Editing a nanobody against the Nudix hydrolase domain of NudC

The nanobody covers a patch of Escherichia coli NudC, the NAD-capped RNA hydrolase, where strands of the Nudix hydrolase domain meet several loops and part of a helix. This surface mixes aromatic side chains and prolines with polar and charged residues. Every structure and every effect on binding described here is computed, and none is measured.

Target sequence: PQIAPCIIVAIRRDDSILLAQHTRHRNGVHTVLAGFVEVGETLEQAVAREVMEESGIKVKNLRYVTSQPWPFPQSLMTAFMAEYDSGDIVIDPKELLEANWYRYDDLPLLPPPGTVARRLIEDT

Starting nanobody: EVQLVESGGGLVQPGRSLTLSCAASGFTIEGILMGWYRQAPGKQRELVAAIRDDSTYYADSVKGRFTISRDNAKNSIYLQMNSLRPEDTALYYCAAAFIDEMYAYWGQGTQVTVSS

In silico complex, binder last:
């Protein structure tokens, strides 16, 4: 069976993590960045591309954290930590309502416990 | 708000065709992993077909008979079901998966009944 690889990445800068609110999260939930791997990309290349496309920033020091199979429709989510390298946040307003650096001692509403997104945020 | 509305189901004879439609609102379907699931009475919901951009997937039981497609301009996906069989009888659901939430949004379903 085919597996559709995807990436999810938490980006750290000093004592803060980059979190974004998608337009569909009207209740205020903020999460990390994610996207599908395109034909011809390594996982690391997909991380860099998705981060640039969604947030406008560059990252360094990618570190694999974990993977999780996801049954719809047979995706493999690969989770990374990355460090901020450069750039200012520039969001695509068609996809995101907001993105910012949030301090670990003052986080917004997060995804449910047990999600890969929540694990990445808490493992930072 | 994310909403998915299926249509096009009905009662058809074996060997005939149907086209299901799923209109999405609250998001644009470009780049989003979407698909069709079905559930027959007393059975578990099963994946039938999925699409993301140009990539498609089909369950073995429908390969060669069903075709999933999308129309970004109408913000919709479709399932062309040819050579229908009684075992294709099920409630068919449209779904959209948001990987940053690890969650899928579902439509209400449209009934397909294949019977003499």
């Amino acid at each position: 069976p085919q597996i559709a690889p995807c990436i999810i990445v938490a980006i750290r800068r000093d004592d803060s993590i980059l979190l974004a609110q998608h337009t569909r999260h009207r209740n205020g939930v903020h999460t990390v960045l994610a996207g599908f791997v395109e034909v011809g990309e390594t996982l690391e290349q997909a991380v860099a591309r998705e981060v640039m496309e969604e947030s406008g920033i560059k990252v360094k020091n990618l570190r694999y954290v974990t993977s999780q199979p996801w049954p719809f429709p047979q995706s493999l989510m690969t989770a990374f930590m990355a460090e901020y390298d450069s750039g200012d946040i520039v969001i695509d307003p068609k996809e995101l309502l907001e993105a910012n650096w949030y301090r670990y001692d003052d986080l917004p509403l997060l995804p449910p416990p047990g999600t890969v997104a929540r694990r990445l945020i808490e493992d930072t | 708000e994310v909403q998915l509305v299926e249509s096009g189901g009905g009662l058809v004879q074996p060997g005939r065709s149907l086209t299901l439609s799923c209109a999405a609102s609250g998001f644009t379907i470009e780049g989003i992993l979407m698909g069709w699931y079905r559930q027959a009475p007393g059975k578990q919901r099963e994946l039938v077909a999925a699409i993301r951009d140009d990539s498609t997937y089909y369950a073995d039981s429908v390969k060669g008979r069903f075709t999933i497609s999308r129309d970004n301009a109408k913000n919709s996906i479709y399932l062309q079901m040819n050579s229908l069989r009684p075992e294709d009888t099920a409630l068919y659901y449209c779904a959209a998966a948001f990987i940053d939430e690890m969650y899928a949004y579902w439509g209400q379903g449209t009934q397909v009944t294949v019977s003499s």

Trial 1 changes the binder's Arg52 to Asn in CDR2, and Ile99 to Tyr and Glu101 to Thr in CDR3. The starting design has no reliable pose, so the old residues have no assignable contacts. Predicted affinity falls, and the variant is too uncertainly placed to show why.

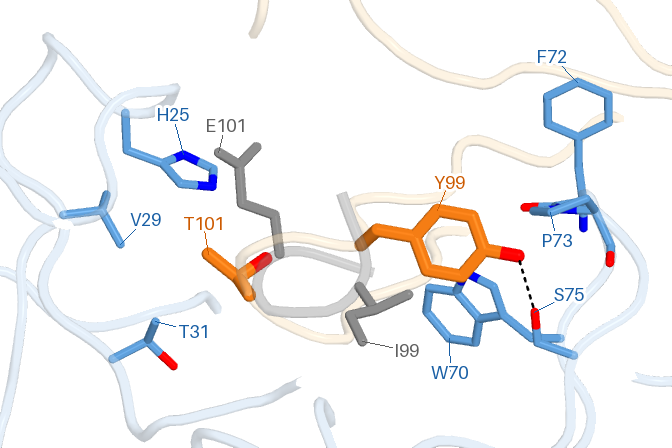
Ile99 to Tyr and Glu101 to Thr, with old side chains gray, new ones orange, and target residues including His25, Trp70 and Phe72 blue. These views use one predicted model apiece and draw its polar contacts as dashes; only those that persist from model to model count as bonds in the text.

Trial 2 makes one CDR3 edit to the starting design, Asp100 to Ser. Predicted affinity stays about the same. Removing this negative charge does not by itself settle the binder on the target.

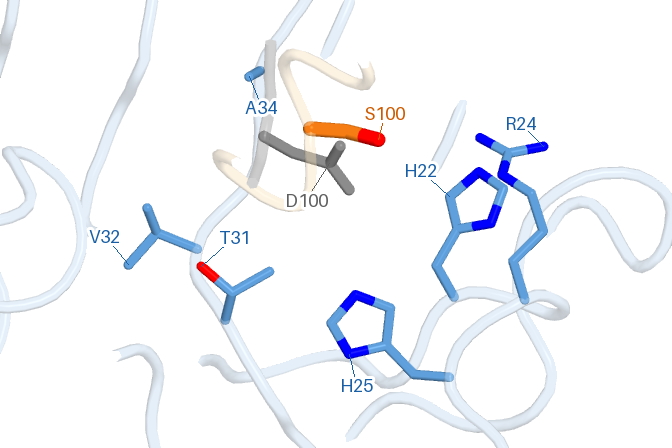
Asp100 to Ser, with target His22, Arg24 and Thr31.

In trial 3 the edit is Asp54 to Gly in CDR2, again with no known contacts. It is computed to be roughly neutral. Glycine allows more backbone freedom, but the pose remains undefined.

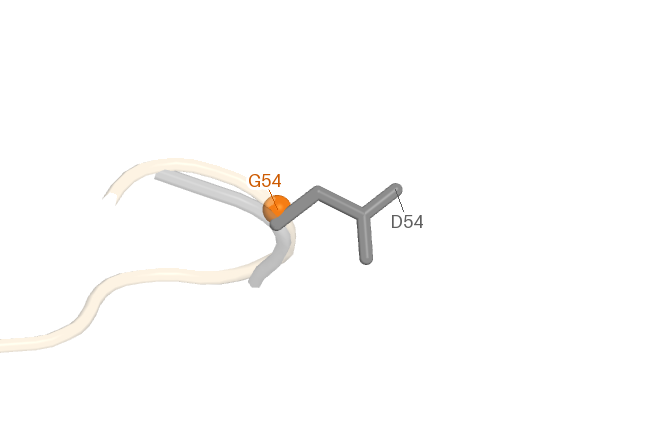
Asp54 to Gly, with the old binder laid onto the new pose and no target residue near enough to draw.

Trial 4 combines Glu30 to Asp in CDR1 with Asp54 to Gly and Tyr57 to Asp in CDR2. The result is a poorer predicted binder, still without a dependable pose. Since Gly54 alone is neutral, the other edits or the combination probably carry the cost.

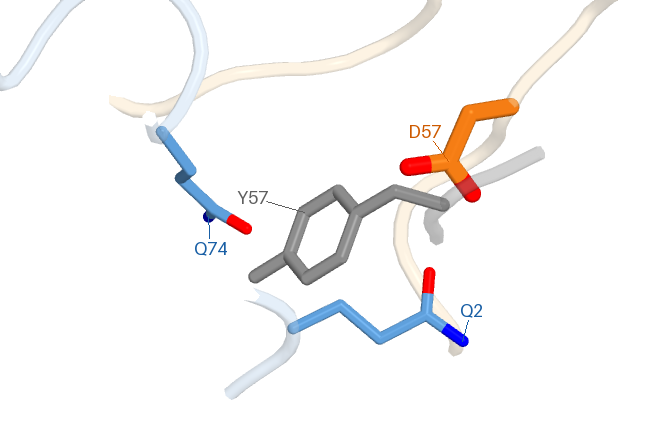
Tyr57 to Asp, with target Gln2 and Gln74.

Trial 5 edits CDR3 with Ala95 to Phe, Ala97 to Met and Asp100 to Ser. Predicted affinity falls slightly. The added bulk may be responsible, though there are no trustworthy contacts to check.

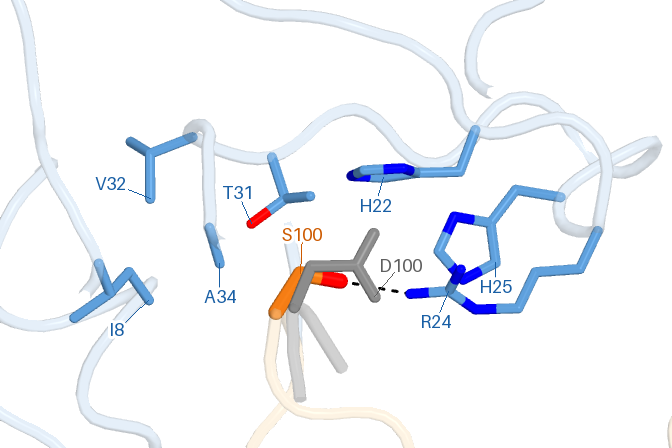
Asp100 to Ser, with target Ile8, His22, Arg24 and Thr31.

Trial 6 pairs Arg52 to Asn with Ile99 to Trp. The pair is computed to be unfavorable, and the starting design remains the best so far. As in trial 1, Asn52 comes with an aromatic residue at 99 and no clear pose, so their effects cannot be separated.

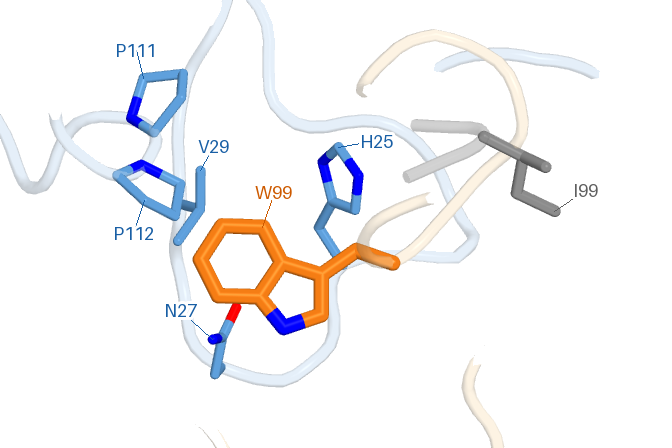
Ile99 to Trp, with the old binder laid onto the new pose beside target His25, Pro111 and Pro112.

Trial 7 changes Ile99 to Leu and Tyr103 to Arg, both in CDR3. Predicted affinity rises, and both edits are carried forward. The binder now takes a definite pose, with Leu99 against target Cys6, Gly35, Phe36, Trp70 and Met77, while Arg103 only grazes target Trp70. Leucine plausibly suits this nonpolar patch, but either edit could account for the gain.

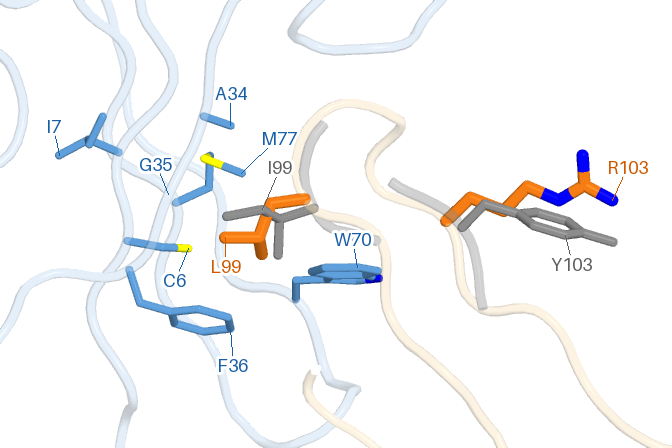
Ile99 to Leu and Tyr103 to Arg, with target Cys6, Phe36, Trp70 and Met77.

Trial 8 changes Leu33 to Trp in CDR1, where the leucine rests on target Phe36 and Pro73. This gives a poorer predicted binder. Tryptophan keeps both contacts and adds target Phe72, but binder Arg52 leaves target Phe36 and binder Asp100 loses its hydrogen bond to target His22. The large ring seems to gain packing at the expense of the fit elsewhere.

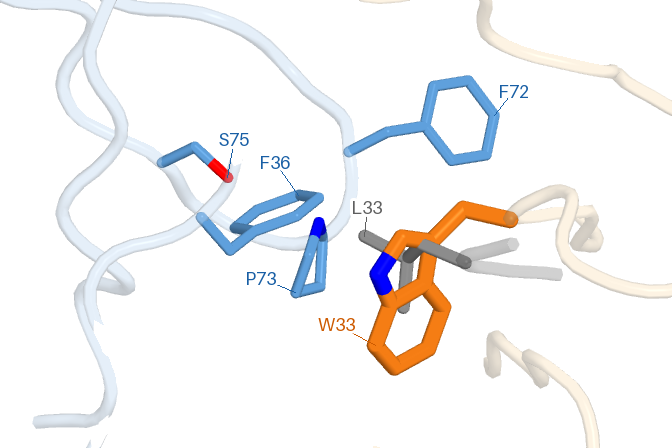
Leu33 to Trp, with target Phe36, Phe72 and Pro73.

Trial 9 makes the edits Phe98 to Val and Glu101 to Gly. The phenylalanine lies against target Arg24, and the glutamate forms a salt bridge with that arginine and a hydrogen bond to target His25. Predicted affinity falls sharply, and the binder can no longer be placed reliably. The ring, the charge or both probably anchor CDR3 at this polar edge.

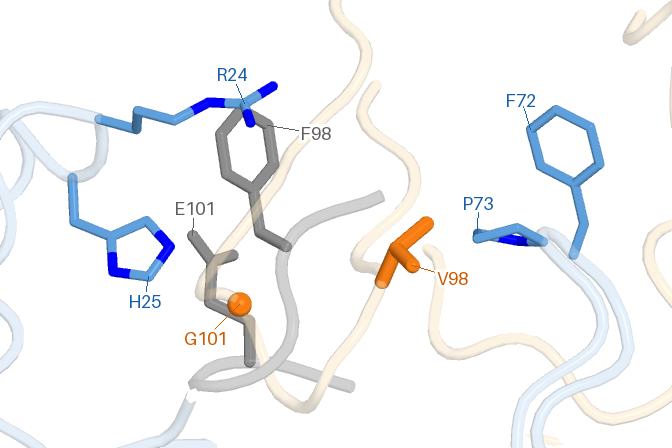
Phe98 to Val and Glu101 to Gly, with target Arg24, His25, Phe72 and Pro73.

Trial 10 combines Tyr57 to Asp, Leu99 to Ile and Arg103 to Lys. The old residues respectively touch target Gln2, occupy the nonpolar patch and graze target Trp70. Predicted affinity is essentially unchanged, and the edits are not kept. Ile99 covers much the same patch, trading target Met77 for Ala34, while Asp57 and Lys103 make only faint contact. Isoleucine's adequacy here hints that replacing Tyr103 matters in trial 7.

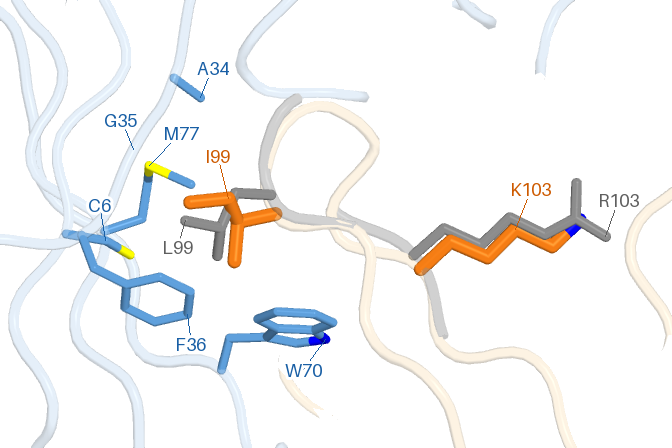
Leu99 to Ile and Arg103 to Lys, with target Ala34, Phe36, Trp70 and Met77.

Trial 11 changes Met102 to Ser, removing a side chain that lies against target Gln68, Trp70 and Met77. The edit is computed to be favorable and joins the best design so far. Ser102 hydrogen bonds to the backbone of target Val116 and Ala117 in the helix, and makes a backbone hydrogen bond with target Trp70. A small hydroxyl side chain apparently suits this exposed backbone well enough to outweigh lost contacts, including those of binder Asp100 with target His22.

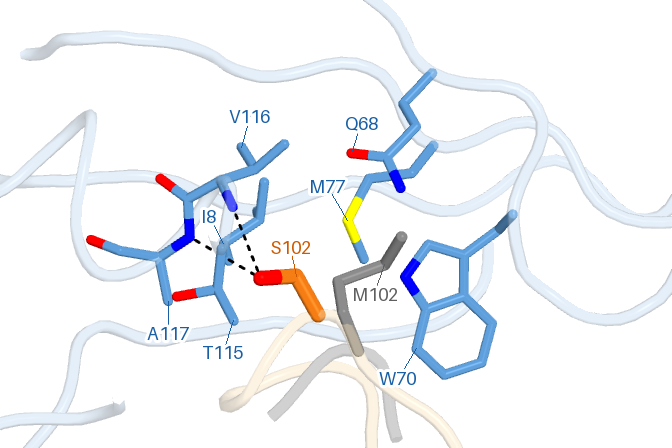
Met102 to Ser, with target Gln68, Trp70, Met77, Val116 and Ala117.

Trial 12 reverses a charge with Arg103 to Glu, where the arginine just brushes target Trp70 and Pro112. Predicted affinity hardly moves, so arginine stays. Glutamate rests on target Pro112, and the tie suggests that the sign of the charge matters little here.

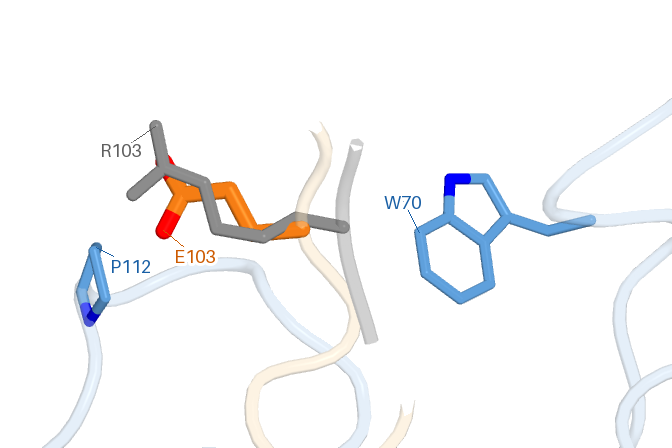
Arg103 to Glu, with target Trp70 and Pro112.

Trial 13 brings together Arg52 to Ile, Ala97 to Tyr and Ser102 to Ile. The arginine touches target Phe36, the alanine sits against target Trp70 and Phe72, and the serine bonds to the target helix. The variant is a far poorer predicted binder, with no settled pose. Tyrosine may crowd the target's rings, and isoleucine lacks serine's hydroxyl, but no single edit can be blamed.

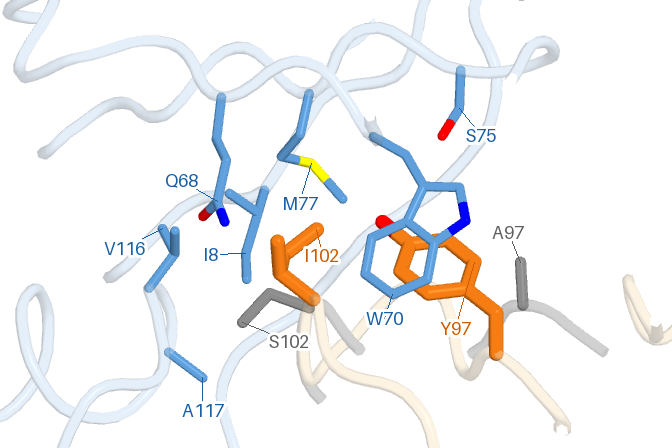
Ala97 to Tyr and Ser102 to Ile, with target Trp70, Met77, Val116 and Ala117.

Trial 14 changes Gly35 to Trp in CDR1, Asp100 to Gln and Arg103 to Met. The glycine scarcely reaches target Phe72 and the arginine is loosely engaged, whereas the aspartate has a salt bridge with target Arg24 and a backbone hydrogen bond to target Thr31. Predicted affinity probably falls. Trp35 meets target Phe72 and Pro73, Met103 meets target Pro112 and Thr115, and Gln100 replaces the salt bridge with a hydrogen bond. Binder Leu33 loses target Phe72, so the tryptophan may displace existing packing.

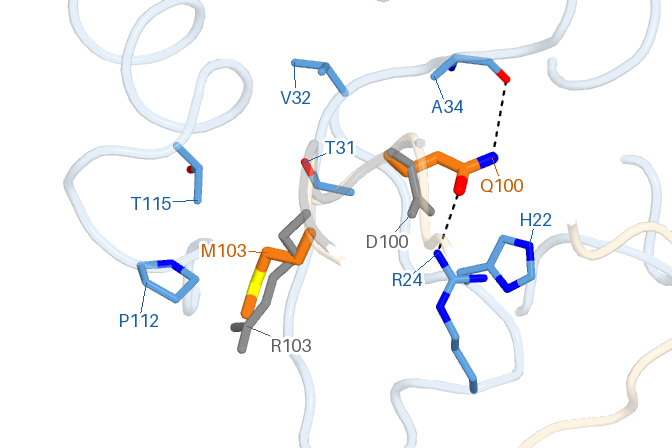
Asp100 to Gln and Arg103 to Met, with target Arg24, Thr31, Pro112 and Thr115.

In trial 15, Asp100 to Val and Ser102 to Trp replace polar partners of target Arg24 and the target helix. Together they are computed to be unfavorable. The pose shifts, with Val100 against target His22 and Arg24 and Trp102 spread across target His25, Trp70, Pro112 and nearby residues. Binder Glu101 loses its salt bridge, and the broader packing seems not to repay the lost polar bonds.

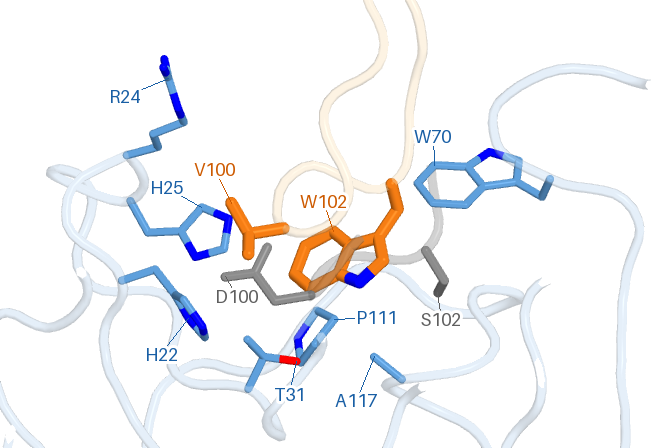
Asp100 to Val and Ser102 to Trp, with target His22, Arg24, His25 and Trp70.

Trial 16 changes Ile32 to Arg in CDR1, with Asp100 to Pro and Ala104 to Ile. The isoleucine has no steady contact, the aspartate pairs with target Arg24, and the alanine touches target Pro71. Predicted affinity falls. Arg32 sits near the like charge of target Arg24, Ile104 meets target Phe72, and Pro100 contacts target Ile8, His22, Thr31 and Ala34 without hydrogen bonding. Proline's lack of a backbone NH or polar side chain is one possible cause.

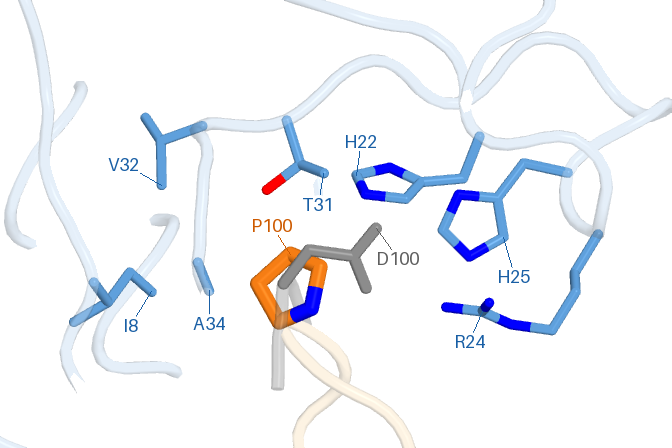
Asp100 to Pro, with target Ile8, His22, Thr31 and Ala34.

Trial 17 changes Ile32 to Lys, Asp100 to Ser and Arg103 to Val. Of the old residues, only the aspartate is firmly engaged, at target Arg24 and Thr31. This is a better predicted binder, and all three edits are kept. Ser100 hydrogen bonds to target His22 and Arg24 and retains the backbone bond to target Thr31, while Val103 rests on target Pro112. Both may help, though neither is isolated here. Lys32 lies near positively charged target Arg24, which does not explain a gain.

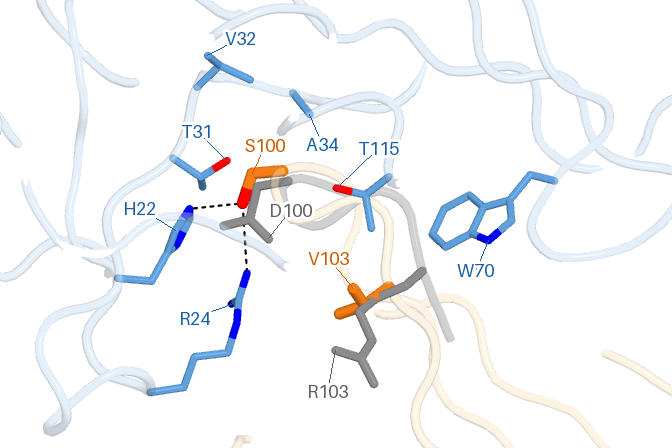
Asp100 to Ser and Arg103 to Val, with target His22, Arg24, Thr31 and Trp70.

Trial 18 tries Asp54 to Gly in this new background, where the aspartate has no lasting target contact. The edit is computed to be probably unfavorable and is not kept. Glycine makes no steady contact either, but among other shifts binder Tyr57 loses its hydrogen bond to target Gln74 and binder Ala97 leaves target Trp70. Any cost is presumably indirect.

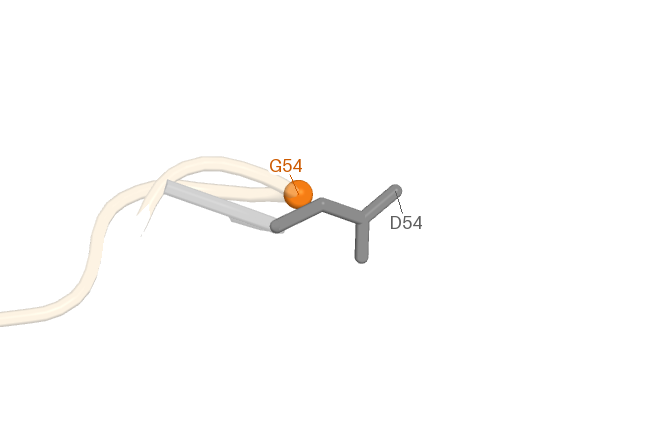
Asp54 to Gly, with no target residue near enough to draw.

The best design overall comes from trial 17 and carries Ile32 to Lys, Ile99 to Leu, Asp100 to Ser, Met102 to Ser and Tyr103 to Val. It is a far better predicted binder than the start, and its interface is modelled with moderate confidence.

Final nanobody: EVQLVESGGGLVQPGRSLTLSCAASGFTIEGKLMGWYRQAPGKQRELVAAIRDDSTYYADSVKGRFTISRDNAKNSIYLQMNSLRPEDTALYYCAAAFLSESVAYWGQGTQVTVSS

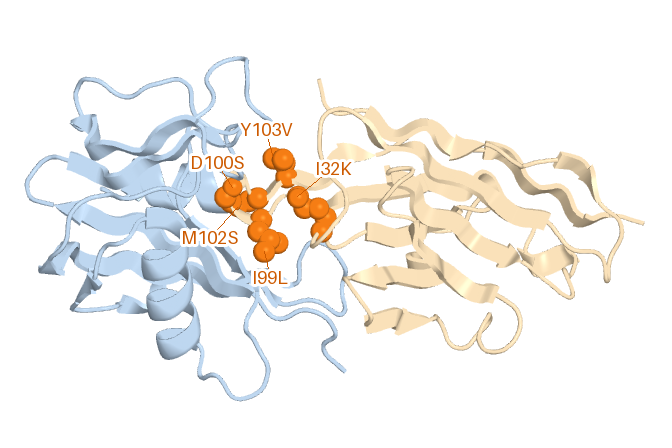
The whole final complex, with the target pale blue, the binder pale orange and side chains that differ from the start as orange spheres.

The predictions favor a binder whose CDR3 carries the interface. They favor an aliphatic residue at 99, leucine or isoleucine, on the patch around target Phe36 and Trp70, and serine at 102 for the target helix backbone, the only gain traced to a single edit. At the polar edge formed by target His22, Arg24 and His25, they favor keeping binder Phe98 and Glu101, with a small hydrogen-bonding residue at 100. Position 103 accepts either charge or valine. Binder Leu33, Tyr37, Leu47 and Ala50 add packing around target Phe72.

The predictions argue against tryptophan at binder position 33 and against removing Phe98 and Glu101 together. On the weaker evidence of combined edits, they also disfavor bulky residues at 97 or 102, aromatic residues at 99 and nonpolar residues at 100.